# Editing a nanobody against a Bacteroidota cold-shock protein

The starting design was a 126-residue nanobody that sat across the exposed strands of a cold-shock protein from Bacteroidota, touching it mainly through the CDR2 and CDR3 loops.

Target, possibly one domain of the protein: MSPENIPLGIPKLENLPVDPIRSGTVTFFNESKGYGFIRDAQTQESLFVHVNGIAEQIKEGNTVTFQVEKGAKGLNAVKVKRLAK

Starting nanobody: EVQLVESGGGLVQAGDSLRLSCTASGRTVSSLNVAWFRQAPGKEREFVSVIFLEDGYTDYADSVRGRFSISADSAKNTVYLQMNSLKPEDTAVYYCAVTSGDEMPYINNEDDYDHWGQGTQVTVSS

Predicted structure:
Amino acid sequence: MSPENIPLGIPKLENLPVDPIRSGTVTFFNESKGYGFIRDAQTQESLFVHVNGIAEQIKEGNTVTFQVEKGAKGLNAVKVKRLAK
Amino acid sequence: EVQLVESGGGLVQAGDSLRLSCTASGRTVSSLNVAWFRQAPGKEREFVSVIFLEDGYTDYADSVRGRFSISADSAKNTVYLQMNSLKPEDTAVYYCAVTSGDEMPYINNEDDYDHWGQGTQVTVSS
């Protein structure tokens, strides 16, 4: 991945290339409220996820893949897919 | 209107522990999302920790994970930040902040927090 192709989703590891497909762990998910958070395994940042950005049902503790998208208030996880269990 | 008062700051040495308190009045904390932020002189204010009291969710900035612990005592309308293994880089003014609504906060975005305390100074000498 070339640095010029990295989406605007700057990790704490400044100036390092970021894989467009990220992996992480669901740290919080409230199905009735329709949102949760995912900890990015590479950057250790918590990313907001809305239920509309999730392809499969997820719960706290799941390992997922996702992409980063800029939302109105910050960075969101989208296209979230459960990797295991 | 909610008001927040931080306390428990002080001067300690590296390796020491401190517990900060954030006491709310005007509203119960049990329906709030409460966060700690800190600001060292000349630096931007940064996220430290959050607790969603209704949901039981807690989270931490990577720089403090494993050393700091956030908790609450609803009977005292108070949120605590237990700070262990303090380092000189933890020196800062610590602020508690809350959301006043049912909105889903971006936990590390200070613009999502509606009310802030005045801050309590923590100084860690080597």
């Amino acid at each position: 991945m070339s640095p010029e192709n990295i989406p605007l989703g700057i990790p704490k590891l400044e100036n390092l290339p970021v894989d467009p497909i990220r992996s992480g762990t669901v740290t919080f998910f409230n199905e009735s409220k329709g949102y949760g958070f995912i900890r990015d395994a590479q950057t250790q940042e918590s990313l907001f996820v809305h239920v509309n950005g999730i392809a499969e049902q997820i719960k706290e503790g799941n390992t997922v893949t996702f992409q980063v998208e800029k939302g109105a208030k910050g960075l969101n996880a989208v296209k979230v897919k459960r990797l295991a269990k | 209107e909610v008001q927040l008062v931080e306390s428990g700051g002080g001067l300690v040495q590296a390796g020491d522990s401190l517990r900060l308190s954030c006491t709310a009045s005007g509203r119960t904390v049990s329906s709030l999302n409460v966060a700690w932020f800190r600001q060292a002189p000349g630096k931007e204010r940064e996220f430290v920790s959050v607790i969603f009291l209704e949901d039981g969710y807690t989270d931490y900035a990577d720089s403090v994970r494993g050393r700091f612990s956030i908790s609450a005592d609803s009977a005292k309308n108070t949120v605590y930040l237990q700070m262990n293994s303090l380092k000189p880089e933890d020196t800062a003014v610590y602020y508690c902040a809350v959301t006043s609504g049912d909105e889903m906060p971006y936990i590390n975005n200070e613009d999502d927090y509606d009310h802030w305390g005045q801050g309590t100074q923590v100084t860690v000498s080597s």

In the binder's CDR2, Phe52 and Tyr57 lay against target Phe28 and Phe37, while Glu54 and Asp55 paired with target Lys33. In CDR3, Met104, Tyr106 and Ile107 covered a patch including target Tyr35, Phe37 and Phe48.

Numbering is sequential along each chain, not by an antibody scheme. All structures and binding changes here were computed, with nothing measured in a lab.

## Trial 1: Y106M

Y106M underperformed the starting design in silico. Binder Tyr106 had rested against target Phe48, Lys73 and Gly74 and hydrogen-bonded to Asn76. Methionine lacks both the ring and the hydroxyl, which may explain the loss, though the variant could not be placed reliably.

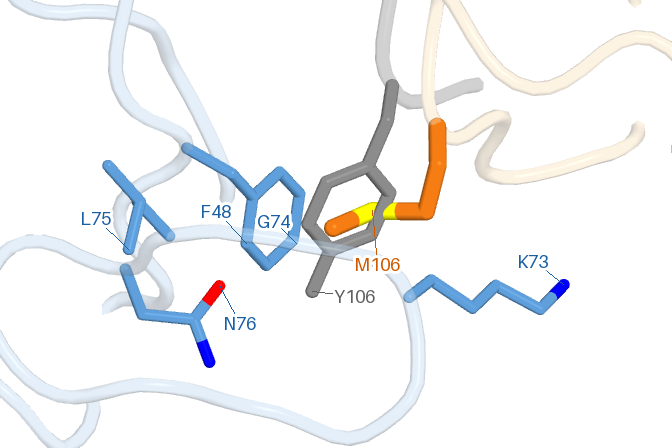
Y106M, with the old side chain gray, the new one orange, and target Phe48, Lys73, Gly74, Leu75 and Asn76 blue. Here and below, any dashes link polar atoms that lie close in one sampled model; a bond that most other predictions lack is treated as absent in the text.

## Trial 2: Y106A

Y106A also came out behind the start in the prediction. No dependable pose emerged, but a lone methyl group probably could not span the space between target Phe48 and Asn76 as tyrosine had.

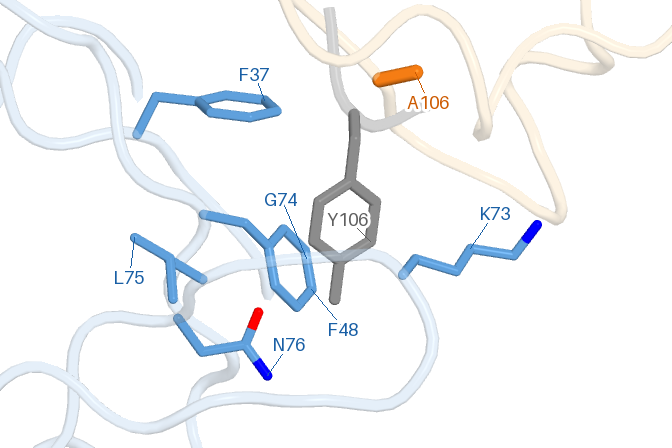
Y106A beside target Phe37, Phe48 and Lys73 through Asn76.

## Trial 3: Y57R and Y106F

Together, Y57R and Y106F underperformed the start in silico. The first removed a binder ring from target Thr27, Phe28 and Phe37; the second kept a ring near target Phe48 but dropped its hydroxyl. The resulting pose was uncertain, and neither edit could be blamed alone.

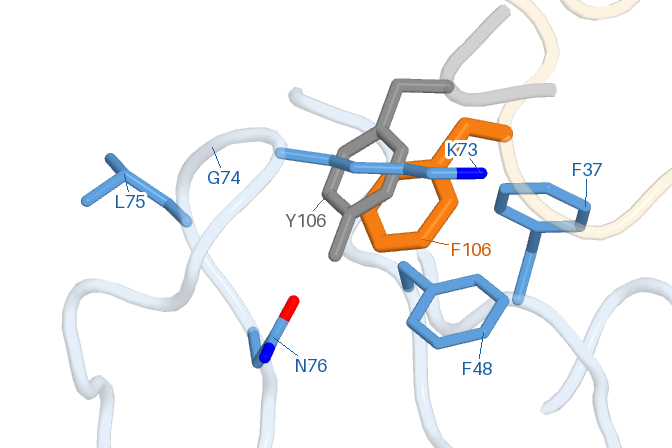
Y106F near target Phe37, Phe48 and Lys73 through Asn76.

## Trial 4: Y106K

The prediction put Y106K behind the starting design. Its contacts were unresolved, but lysine gave up the ring against target Phe48 and may have brought an unwelcome positive charge near target Lys73.

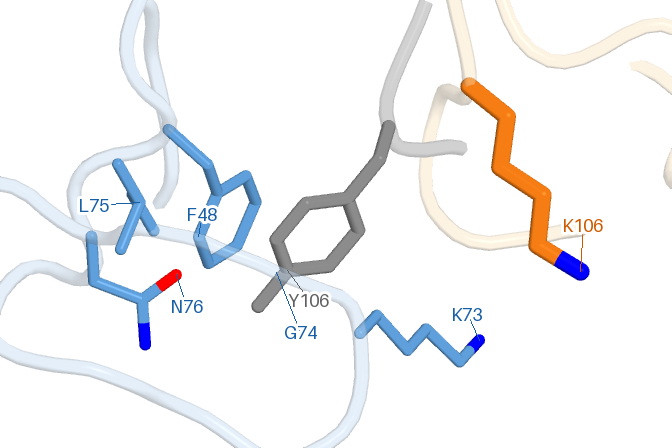
Y106K with target Phe48 and Lys73 through Asn76.

## Trial 5: I107L

I107L outperformed the start in silico and became the working design. Binder residue 107 leaned on target Phe37 both before and after, so the contacts alone did not explain the gain. Leucine branches one carbon farther from the backbone than isoleucine, which may have fitted the aromatic ring better.

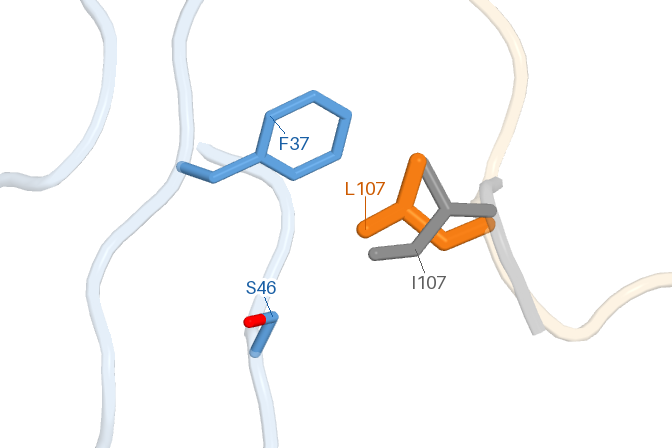
I107L beside target Phe37 and Ser46.

## Trial 6: Y57F and Y106R

Combining Y57F with Y106R left the variant far behind the working design in the prediction. Binder Tyr57 had by now gained a hydrogen bond to target Thr27, which a phenylalanine side chain cannot make. Arginine, meanwhile, replaced a ring with a positive charge near target Lys73. Either change could have hurt, and the new pose was unreliable.

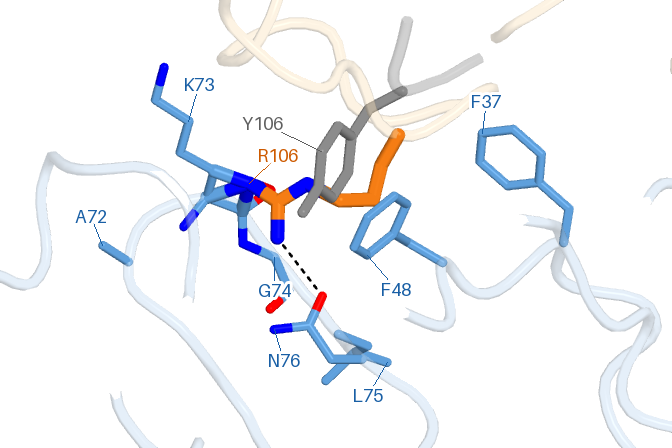
Y106R among target Phe37, Phe48 and Ala72 through Asn76.

## Trial 7: Y106N

Y106N underperformed by a wide margin in silico. Asparagine can form hydrogen bonds, but it was probably too small to cover target Phe48 while reaching Asn76, as binder Tyr106 had. Its own placement remained unclear.

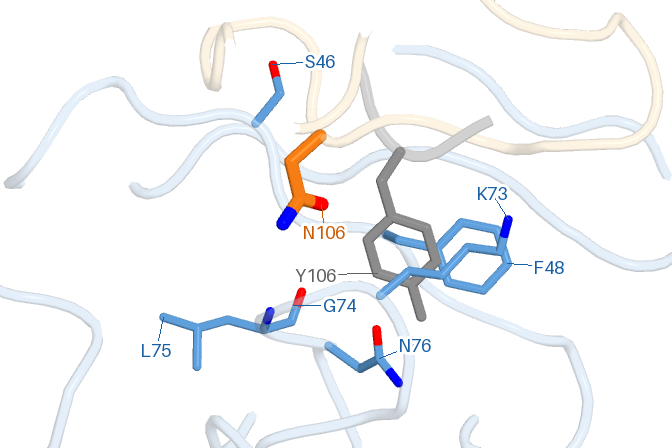
Y106N near target Ser46, Phe48 and Lys73 through Asn76.

## Trial 8: E54H

With E54H, the nanobody came out far behind in the prediction. Binder Glu54 had formed a salt bridge with target Lys33, and mostly neutral histidine cannot supply that negative charge. This was a plausible cause, although there was no trustworthy pose to check it against.

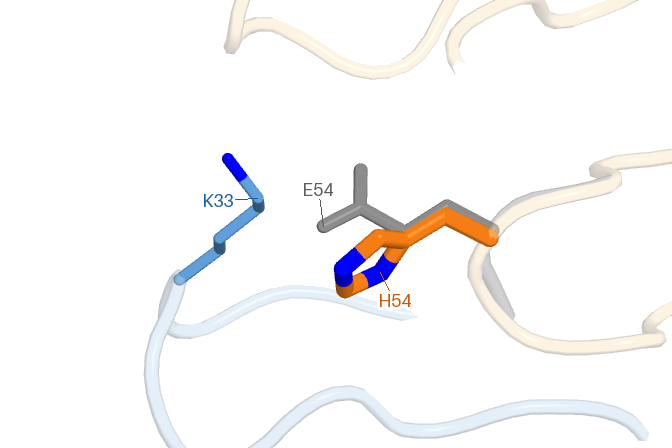
E54H beside target Lys33.

## Trial 9: D55N

D55N underperformed the working design in silico. Binder Asp55 had touched target Phe28, hydrogen-bonded to Asn30 and formed a salt bridge with Lys33. The new contacts were uncertain, but asparagine keeps roughly the same shape without the charge, suggesting that the charge mattered.

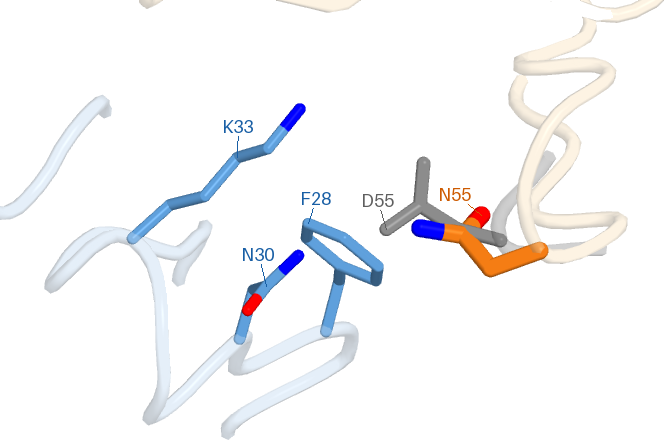
D55N with target Phe28, Asn30 and Lys33.

## Trial 10: Y57R

On its own, Y57R came out far behind in the prediction. Binder Tyr57 had nestled against target Phe28 and Phe37 while hydrogen-bonding to Thr27. Flexible, charged arginine was probably a poor substitute on this aromatic surface, and the variant found no convincing pose.

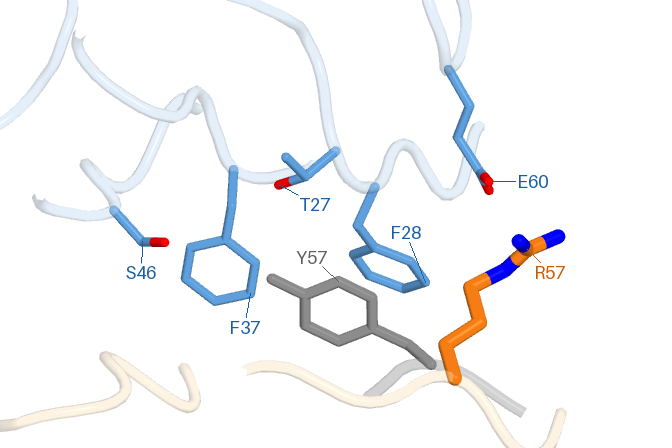
Y57R, laid onto the earlier design's pose, with target Thr27, Phe28, Phe37, Ser46 and Glu60.

## Trial 11: D59S

In silico, D59S heavily underperformed. Binder Asp59 had hydrogen-bonded to target Ser46 and, in the starting design, also paired with target Arg39. Shorter, uncharged serine may have been a weaker partner for this polar patch, though where it sat could not be established.

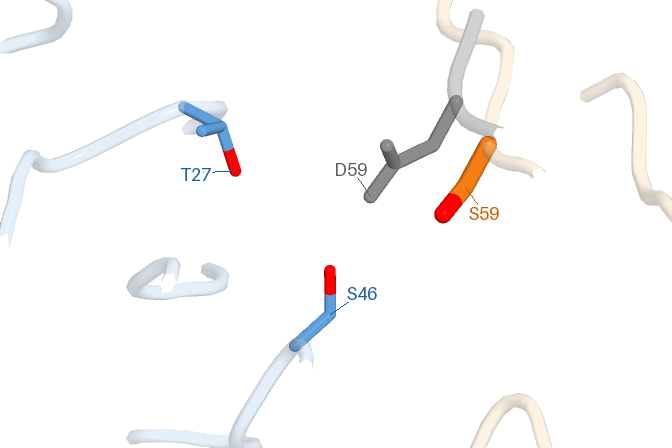
D59S near target Thr27 and Ser46.

## Trial 12: Y106L

Y106L finished far behind the working design in the prediction. Leucine offered neither a flat ring for target Phe48 nor a polar group for Asn76. The pose was unresolved, but hydrophobic bulk alone appeared insufficient here.

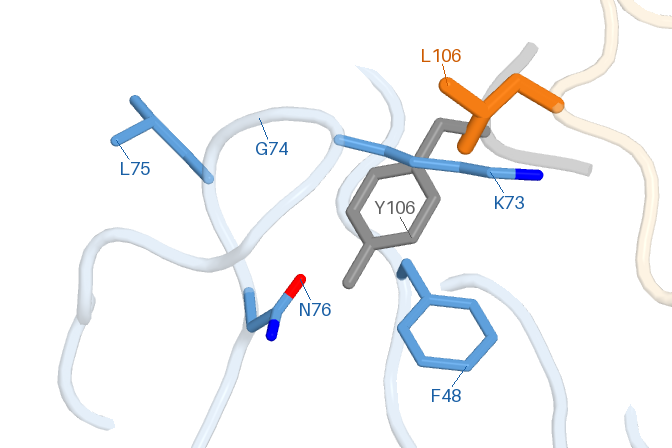
Y106L beside target Phe48 and Lys73 through Asn76.

## Trial 13: Y106H

Y106H came out ahead in the prediction and joined I107L in the working design. Histidine kept the contacts with target Phe48, Lys73 and Gly74 and the hydrogen bond to Asn76, though it no longer packed against that asparagine. Elsewhere, binder Arg65 gained a hydrogen bond to the backbone of target Gln44.

Of the residues tried at 106, only tyrosine and histidine combine an aromatic ring with hydrogen bonding, which seemed to be what the site favored. Why the smaller ring did better was less clear.

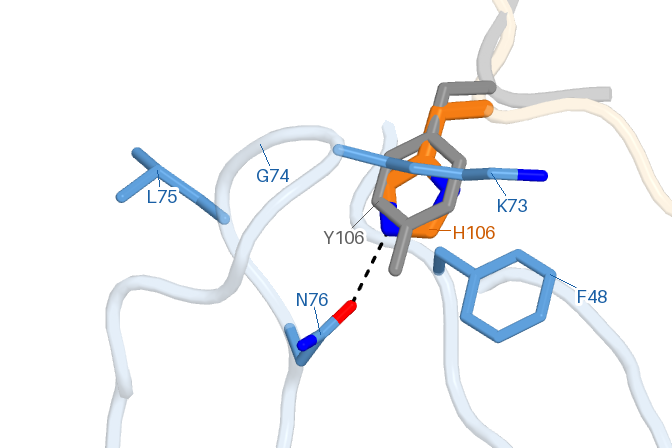
Y106H with target Phe48 and Lys73 through Asn76.

## Trial 14: L107V

L107V sharply underperformed in silico, so leucine stayed. Valine still touched target Phe37. Binder Arg65 lost its bond to target Gln44, while binder Glu54 regained a salt bridge to target Lys33 that the working design lacked. These mixed changes hardly explained so large a drop; perhaps valine, branching early like isoleucine and smaller still, fitted less snugly.

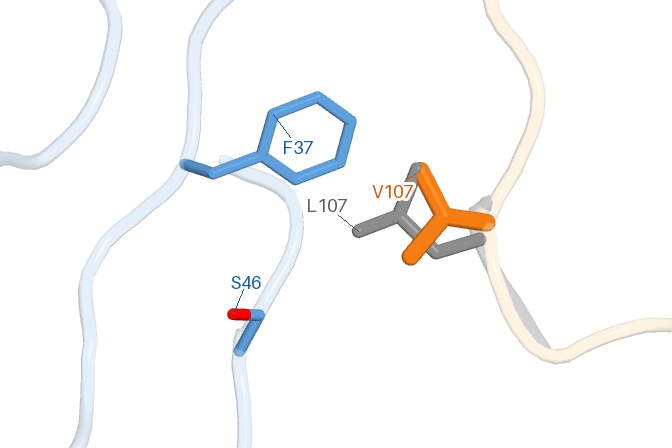
L107V beside target Phe37 and Ser46.

## Trial 15: V29I and G101A

The pair V29I and G101A outperformed the working design in silico, and both were kept. Binder residue 29, in CDR1, had no consistent target contact before or after, and residue 101 retained a backbone hydrogen bond to target Lys33. Binder Glu54 recovered its salt bridge to that lysine, and binder Asp112 added packing against target Lys73. The extra carbons may have steadied the loops, but neither edit could be credited separately.

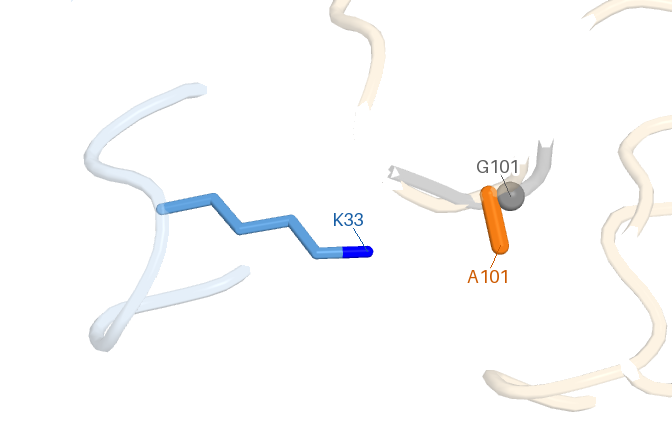
G101A near target Lys33.

## Trial 16: D112S

D112S came out about level in the prediction and was not adopted. Binder Asp112 had lain against target Lys73 and formed a salt bridge with it, whereas serine made no lasting contact. The pairing apparently contributed little, as can happen when water competes for surface charges.

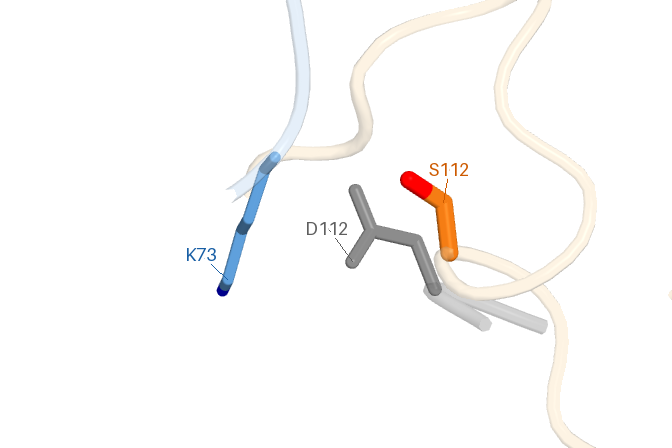
D112S beside target Lys73.

## Trial 17: F52W

F52W greatly underperformed in silico and was dropped. Binder Phe52 had fitted among target Phe28, Tyr35 and Phe37. Tryptophan's larger double ring may have crowded this cluster, although the variant's pose was too uncertain to show a clash.

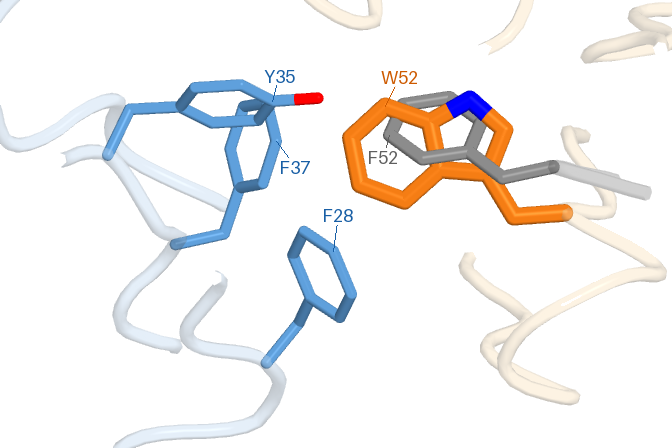
F52W among target Phe28, Tyr35 and Phe37.

## The final design: V29I, G101A, Y106H and I107L

The best design carried these four edits and came out far ahead of the start in the prediction. Its interface was modelled with moderate confidence.

Final nanobody: EVQLVESGGGLVQAGDSLRLSCTASGRTISSLNVAWFRQAPGKEREFVSVIFLEDGYTDYADSVRGRFSISADSAKNTVYLQMNSLKPEDTAVYYCAVTSADEMPHLNNEDDYDHWGQGTQVTVSS

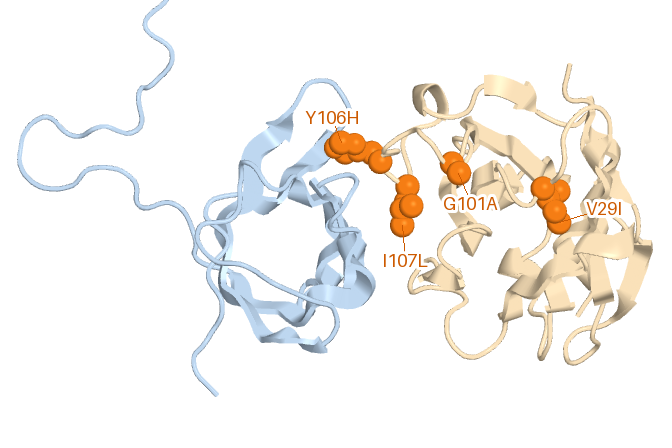
The final complex, with the target pale blue, the binder pale orange and side chains that differ from the start as orange spheres.

## What this target wants from a binder

The predictions favored closely fitted cover for the target's exposed aromatic rings. In CDR2, that meant Phe52 and Tyr57 over target Phe28 and Phe37. In CDR3, it meant leucine at 107, ahead of isoleucine or valine, and a hydrogen-bonding ring at 106, preferably histidine, between target Phe48 and Asn76. Binder Met104 also covered this surface but was never varied.

Around that core, they favored acidic binder residues: Glu54 near target Lys33, Asp55 near target Asn30, and Asp59 near target Arg39 and Ser46. Binder Asp112 seemed dispensable despite its salt bridge, while Ile29 and Ala101 were supported only as a pair.

The changes to avoid, by these predictions, were neutralizing the CDR2 acids, enlarging Phe52 to tryptophan, putting arginine at 57, shrinking 107 to valine and giving up the ring at 106.